# A minibinder against a Pseudomonadaceae epimerase/dehydratase

The target is an NAD dependent epimerase/dehydratase family protein from Pseudomonadaceae.

Target sequence: MRILLVGAGGFIGRHLHAALRAASHRVLASARRPDPAAPGDWCRLDLAELARDPQAFVWPEGVELVINAAGLLSTDGKQLHEVQHRGACALFELAAAHGARVLQISALGAEP

Starting binder sequence: MSDRELAARFGADAERVAELDALDGDDDAPLEVVFPRDTPLPDAIEFVIDLIRRPSSGRRIIRLVLPLPDGERR

Modelled complex:
């Protein structure tokens, strides 16, 4: 399965990335600033930029599932929470427009 | 096997999530799967692997709530 994994550099994202690749899925990992030396296929995706201009992101070909792990951890809950929410909404709309399903990862205690 | 039945096998609760309805306009309501606080992270990851391996039931959005310790990350 072709999977877009958003927030693959985070705590949960790293675990998912390894497990998905071990299960032989074709994972396109994304981060705000991908490490060019990191193994696997990576692209740049910043949810704040996506919220402002969803059309600027070139949607990867053949993605069947989007996993958003970017909203799990916050060292400052105020600003990151709002940006993550708007970015996630933009991501969901892009996924719907391209026929991809969405798996949203949240932590216990996240507010609606 | 349904997504609800799979969640139950992992000891998780699966309920409809109204706040995601605005993002998914089809007949299948978004599903929230909540793991108990004592669930080991590897078990929750295994659930994800099993979930995505199965054919879709037409459900577009699933929210997965993971048990994270005390909000601290080290």
């Amino acid at each position: 399965m072709r999977i877009l994994l958003v927030g693959a550099g985070g705590f949960i994202g790293r675990h998912l990335h390894a497990a998905l690749r071990a299960a032989s899925h074709r994972v396109l990992a994304s981060a705000r600033r991908p490490d060019p030396a990191a193994p696997g296929d990576w692209c740049r995706l910043d949810l704040a930029e996506l919220a402002r201009d969803p059309q600027a992101f070139v949607w990867p070909e053949g993605v069947e599932l989007v996993i958003n792990a970017a909203g799990l951890l916050s060292t400052d809950g105020k600003q990151l929470h709002e940006v993550q929410h708007r970015g996630a909404c933009a991501l969901f709309e892009l996924a719907a427009a391209h026929g991809a399903r969405v798996l949203q990862i949240s932590a216990l205690g996240a507010e609606p | 096997m349904s997504d609800r039945e799979l969640a139950a096998r992992f000891g998780a609760d699966a309920e409809r999530v109204a706040e995601l309805d605005a993002l998914d306009g089809d007949d299948d309501a978004p599903l929230e799967v909540v793991f108990p606080r004592d669930t080991p992270l590897p078990d929750a990851i295994e659930f994800v692997i099993d979930l995505i391996r199965r054919p879709s039931s037409g459900r577009r959005i699933i929210r997965l709530v993971l048990p994270l310790p005390d909000g601290e990350r080290r």

All structures and changes in binding described here come from computation, and none has been measured.

## Helix 2 and strand 3

Round 1 makes F10->H/L20->I/I49->M/L66->I in the binder. The first two positions have no steady target contact; I49, on helix 2, rests on target A19 and L20, and L66, on strand 3, on target I105. Taken together, the edits appear to favor binding in the prediction, and this variant becomes the parent. M49 keeps the same partners, I66 turns to target I12, and binder L68 gains a backbone hydrogen bond to target L108. Longer strand pairing might help, but no single edit can take the credit.

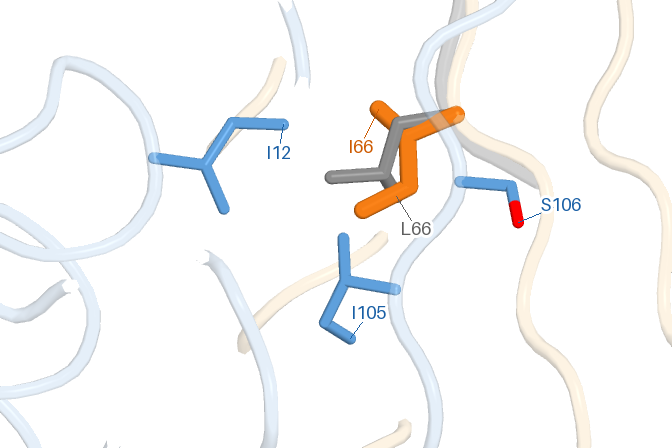
L66->I beside target I12, I105 and S106, with the old side chain gray, the new one orange and target residues blue. In every panel, a dashed line is a polar contact in that particular model; the discussion ignores those that don't recur across predictions.

Round 2 tries I62->L/E72->L, where I62 lies against target L103 and E72 against target F11. If these edits were made, predicted binding would probably be untouched, so the parent stays. Both leucines inherit the old contacts, and position 62 keeps its backbone bonds to target V102 and Q104, which suggests that either isomer fits there.

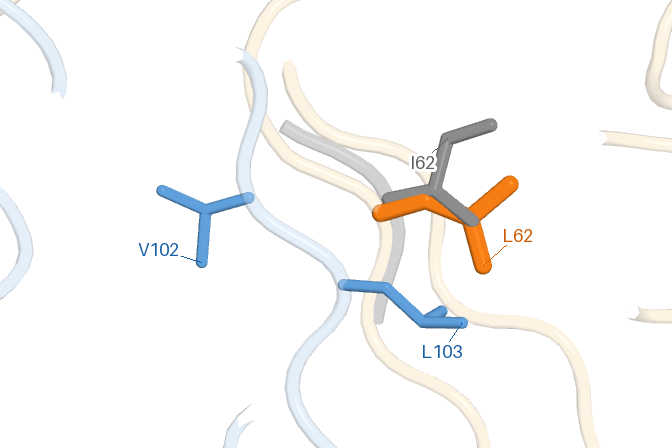
I62->L next to target V102 and L103.

Round 3 brings L41->F/V48->M/R60->L/P67->M. L41 touches target F11 and H15, V48 touches target L16 and L103, R60 hydrogen-bonds to the backbone of target A100 and V102, and P67 grazes target L108. The variant shows a loss in computed affinity and is dropped. F41 and M48 each add a hydrophobic neighbor, but L60 makes neither hydrogen bond. Loosening this end of the strand is a plausible cause, though bulk at 48 may contribute.

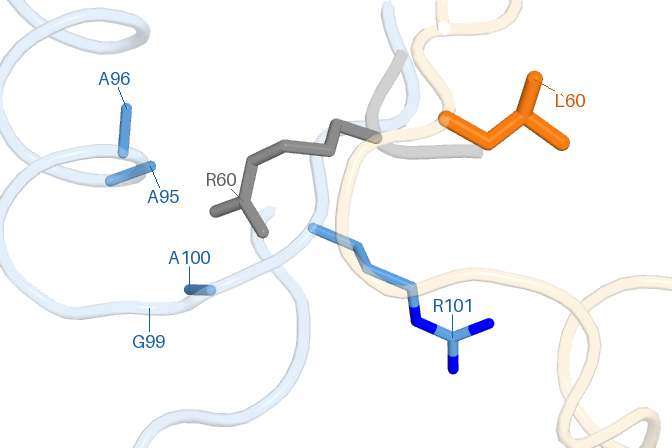
R60->L among target A96, G99, A100 and R101.

Round 4 tests M49->F/P67->I, with M49 starting on target A19 and L20 and P67 just reaching target L108. The pair seems binding-neutral in the model and is not kept. F49 extends to target A23 and I67 settles onto target L108, so extra contact at these spots apparently buys little.

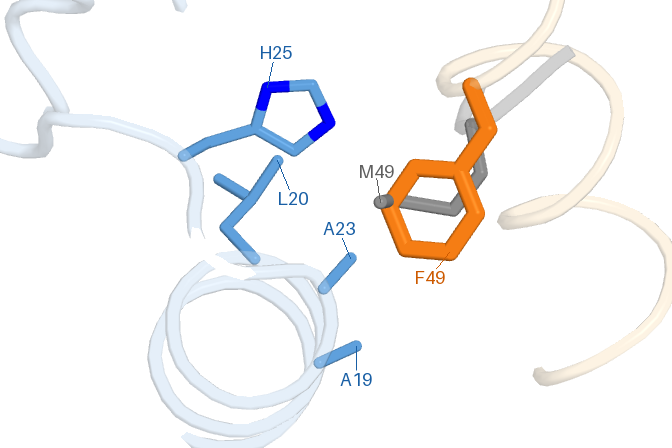
M49->F facing target A19, L20, A23 and H25.

Round 5, M49->I/I66->L, restores two starting residues where the parent touches target A19, L20 and I12. Taken on its own, this reversal appears neutral for predicted binding, and the parent stands. L66 contacts target I12 and I105, while the backbone bonds to target L108 disappear. That weakens the strand-pairing argument from round 1, and the contacts leave that gain unexplained.

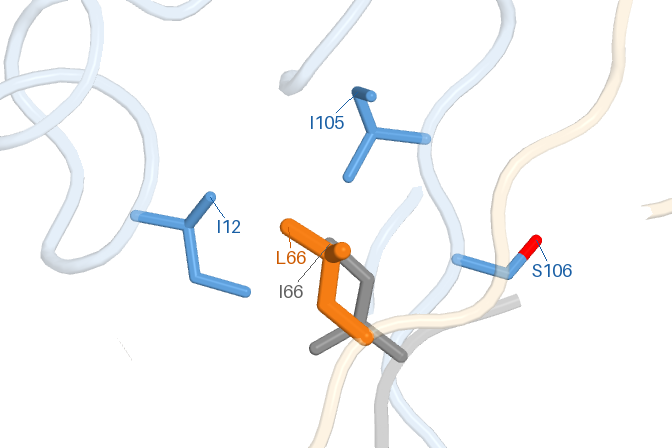
I66->L beside target I12, I105 and S106.

Round 6 makes R37->K/L41->F. R37 has no stable partner, and L41 sits on target F11 and H15. With these edits, binding would be expected to stay much the same, and neither is retained. K37 brushes target L108 and F41 adds target I12, but binder I45 loses target H15, so the ring may simply trade one contact for another.

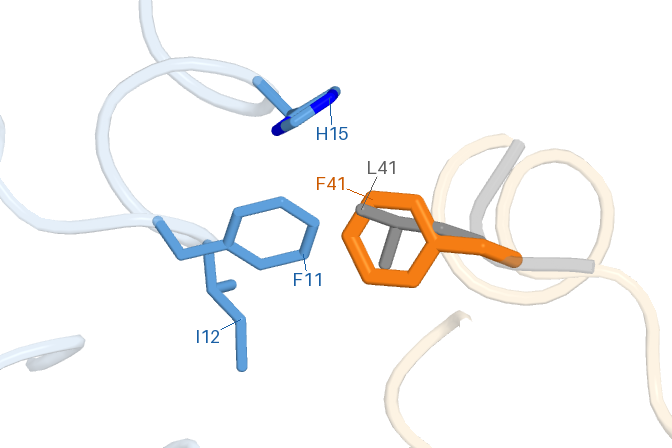
L41->F against target F11, I12 and H15.

## Strand 3 and the loop beyond it

Round 7 introduces L64->Y/I66->N. L64 and I66 lie on target I105 and I12 respectively, and their backbones pair with target Q104, S106 and L108. Modelled against the target, the variant loses affinity and is set aside. The pose shifts: Y64 takes over the former partners of I66, N66 hardly makes contact, and binder I62 loses its bond to target V102. A large ring and a polar amide together seem to pull the strand out of register.

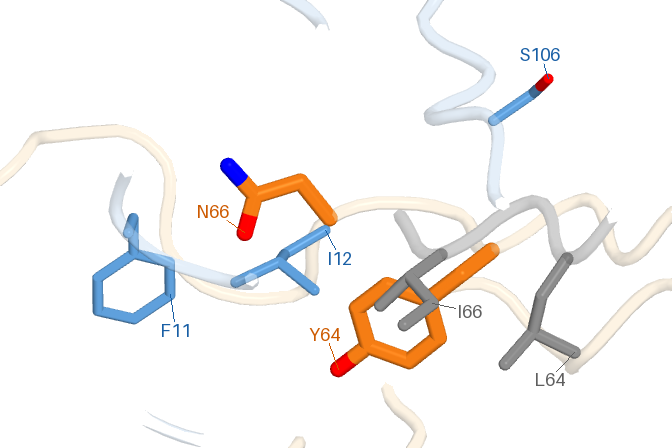
L64->Y/I66->N near target F11, I12 and S106, with the old binder laid onto the new pose.

Round 8 tries I62->M/L68->W. I62 covers target L103, while L68 touches target F11, I12 and A107 and bonds to the backbone of target L108. The edits seem to leave predicted binding where it is, and the parent carries on. M62 behaves like the isoleucine, whereas W68 finds no lasting contact. I infer that this loop position contributes less than its contacts suggest.

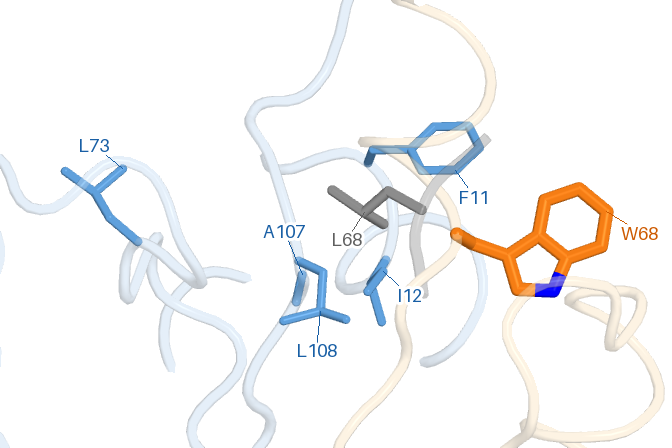
L68->W with target F11, I12, A107 and L108.

## The helix end, the core and the flanking loops

Round 9 makes A22->G/I52->V. A22 is a loop residue without steady target contact, and I52, late in helix 2, meets target M1 and L65. Together they appear to favor binding in the model, giving a new parent. V52 now lies against target I3 and H25, and binder D21 and L23 engage target H85 and F92. Glycine may let that loop approach, or the smaller valine may seat the helix better; the two cannot be separated here.

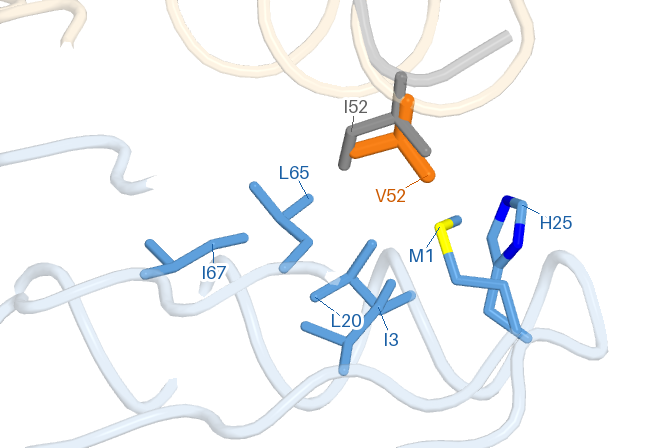
I52->V among target M1, I3, H25 and L65.

Round 10 combines S56->I/R59->Q/L64->W/E72->M. S56 and the backbone of R59 hydrogen-bond to target R101, L64 rests on target I105, and E72 skims target G109. If these were made, predicted binding would probably be compromised, so the parent is unchanged. W64 adds target I12 and M72 reaches target F11, but both bonds to R101 go, as does the backbone bond from 64 to target Q104. The indole may be too large for close strand pairing.

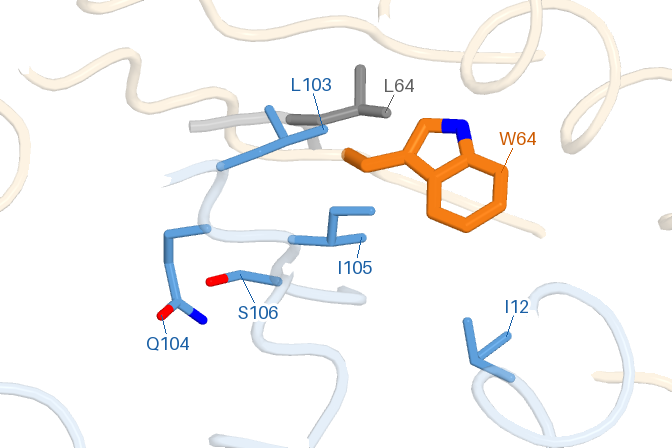
L64->W beside target I12, L103, Q104, I105 and S106.

Round 11 tests G58->Q/L64->F, with G58 at the fringe of target R101 and L64 on target I105. This variant comes out with lower computed affinity and is discarded. Q58 has no steady partner, and F64 preserves the leucine's contacts. Binder V48, however, leaves target L103 and binder D21 leaves target H85, so the ring may disturb the fit indirectly.

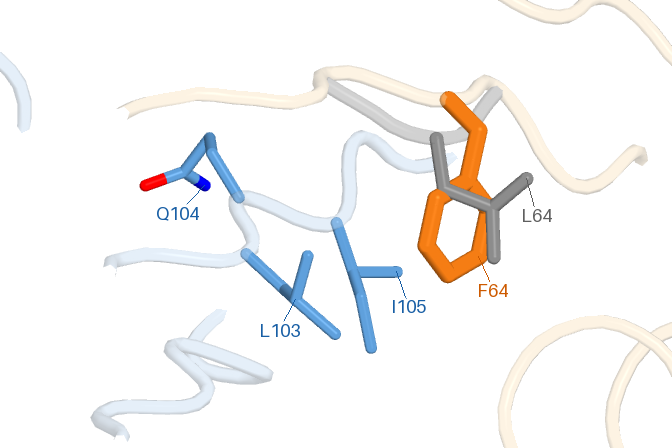
L64->F over target L103, Q104 and I105.

Round 12 makes V48->L/I62->V/R63->L/P69->A. V48 and I62 share target L103, R63 hydrogen-bonds to target S106, and P69 leans on target F11. The set seems to hurt predicted binding and goes no further. L48 moves from target L103 to I105, V62 loses the backbone bond to target V102, L63 cannot replace the arginine's hydrogen bond, and A69 loses contact. Weaker anchoring of the strand is a likely contributor.

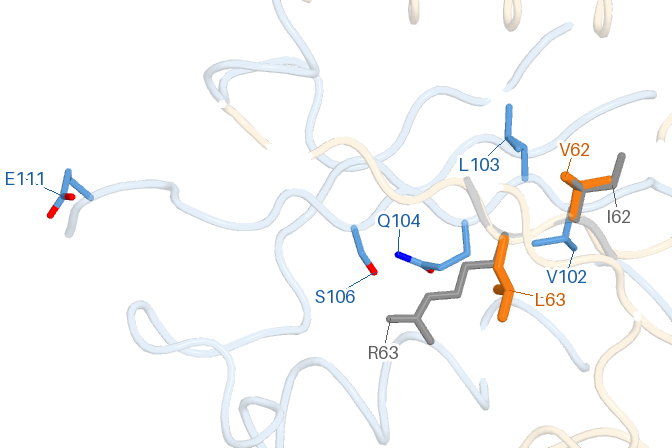
I62->V/R63->L along target V102, L103, Q104 and S106.

Round 13 tries D21->W/V65->Q, where D21 touches target H85 and V65 touches target L108. As a pair, they appear binding-neutral in the prediction and are not adopted. W21 spreads across target H85, A88 and Q104, while Q65 makes only glancing contact. A gain and a loss may cancel, or both positions may be tolerant.

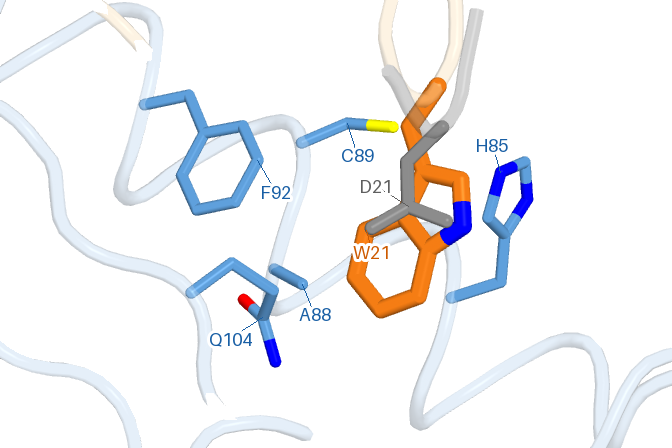
D21->W near target H85, A88, F92 and Q104.

Round 14 puts V48->Y/V52->H into helix 2. V48 faces target L16 and L103, and V52 faces target I3 and H25. Were these edits made, binding would be expected to suffer severely, and the parent is kept. No reliable pose emerges, so there are no new contacts to read. Two rings probably cannot fit where two valines meet this largely hydrophobic surface.

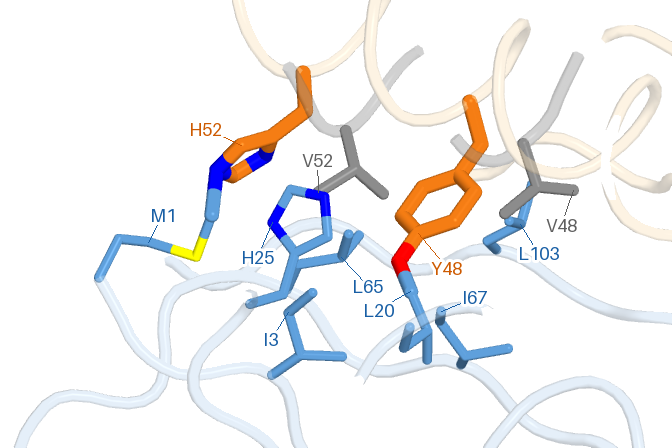
V48->Y/V52->H with target I3, L20, H25, L65 and L103.

Round 15 makes V48->E/R59->A, replacing the valine on target L16 and L103 and the arginine whose backbone bonds to target R101. The variant shows a large loss in predicted affinity and is rejected. Again the binder cannot be placed with confidence. Alanine could still make a backbone bond, so I suspect the cost of burying a carboxylate among leucines, though that edit is not isolated.

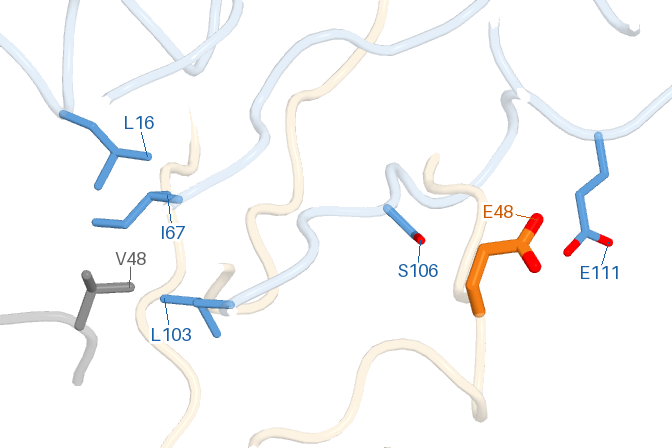
V48->E near target L16, I67 and L103, with the variant laid onto the parent's pose.

## The loop facing target H85 and F92, with the core

Round 16 pairs D21->S/L64->F, at residues touching target H85 and I105 respectively. In the model this seems to hurt binding, and the parent remains. F64 contacts target L103 and I105 with its backbone bonds intact, but S21 disengages and binder L23 leaves target F92. The loosened loop may matter, and a second loss with F64 adds to the suspicion that rings fit poorly there.

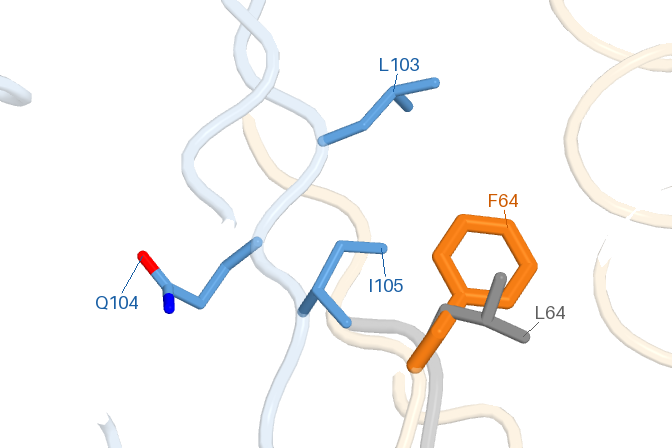
L64->F alongside target L103, Q104 and I105.

Round 17 makes L23->F/L64->I, with L23 starting on target F92 and L64 on target I105. Taken together, these appear to favor predicted binding strongly, and the variant becomes the parent. F23 spans target F92, E93 and A96, I64 covers target L103 and I105, and binder D21 gains a hydrogen bond to target H85. The ring plausibly covers more of the target helix, while a beta-branched isoleucine suits a strand without adding bulk. Either or both may be responsible.

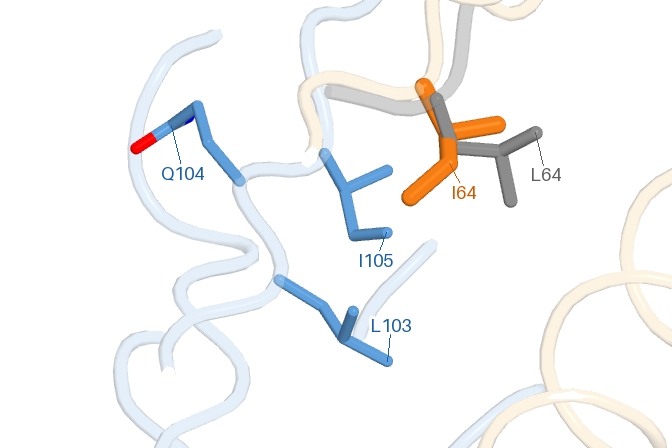
L64->I over target L103, Q104 and I105.

Round 18 tests D21->V/M49->G. D21 hydrogen-bonds to target H85 and touches target A88 and F92, while M49 covers target A19 and L20. With these edits, modelled binding would probably be badly compromised, so they are dropped. V21 keeps the packing and adds target C89 but lacks the hydrogen bond, and G49 makes no steady contact. Glycine likely both uncovers a hydrophobic patch and destabilizes helix 2.

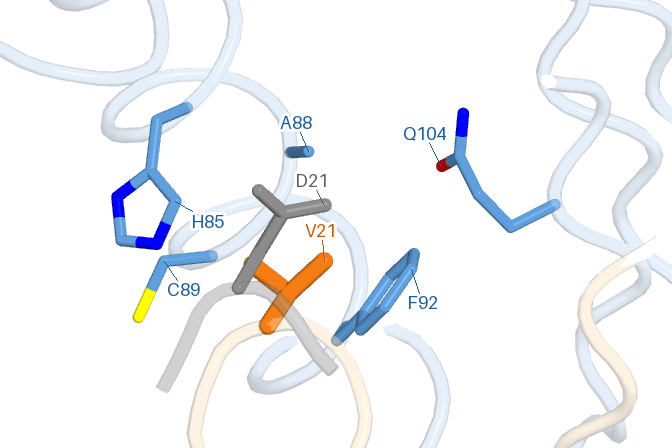
D21->V beside target H85, A88, C89 and F92.

Round 19 combines D21->E/M49->T/S56->D/E72->A. D21 and M49 start as in the previous round, with S56 on target R101 and E72 on target F11. The variant has a large loss in computed affinity and is not kept. E21 still bonds to target H85 and D56 forms a salt bridge with target R101, but T49 loses target L20 and binder F23 loses target E93 and A96. The new charge pair apparently cannot make up for the thinner packing.

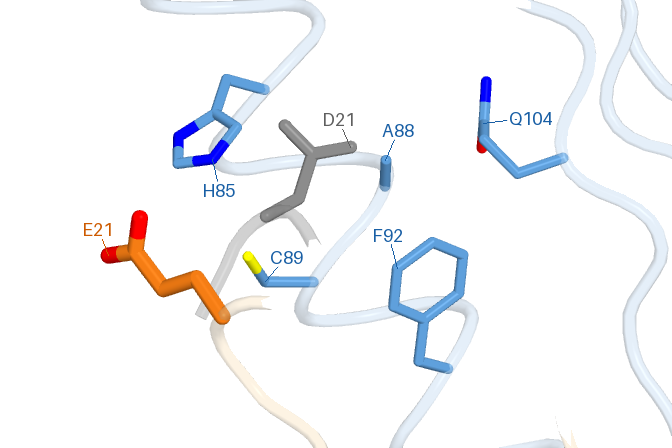
D21->E beside target H85, A88, C89 and F92.

## The whole interface

The best design is the one from round 17, predicted to bind far better than the start and in a confident pose. It carries F10->H/L20->I/A22->G/L23->F/I49->M/I52->V/L64->I/L66->I.

Final binder sequence: MSDRELAARHGADAERVAEIDGFDGDDDAPLEVVFPRDTPLPDAIEFVMDLVRRPSSGRRIIRIVIPLPDGERR

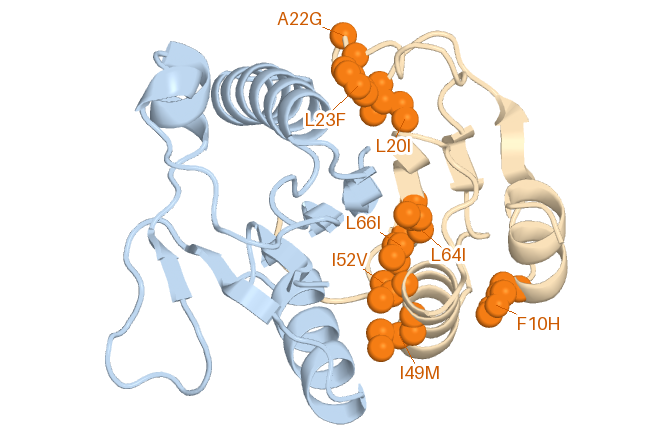
The final complex, with the target pale blue, the binder pale orange and side chains that differ from the start as orange spheres.

The predictions favor a binder whose strand, through positions 60, 62, 64 and 66, pairs with the backbone of target V102 to L108. They favor medium-sized, nonaromatic hydrophobic side chains at 62, 64 and 66, with R60 and R63 kept for their hydrogen bonds. Alongside, helix 2 is best served by compact valines at 48 and 52 and a substantial hydrophobic residue at 49 over target A19 and L20, where methionine, isoleucine and phenylalanine all seem acceptable. In the loop, the favored arrangement sets binder F23 against target F92 and A96, with binder D21 bonded to target H85.

The things to avoid, all inferred from combined edits, are aromatic rings at 64, larger or charged residues at 48, glycine or threonine at 49, and changes that break the strand pairing at target V102 or Q104. Added bulk at binder 41, 67 or 68 brings no predicted gain.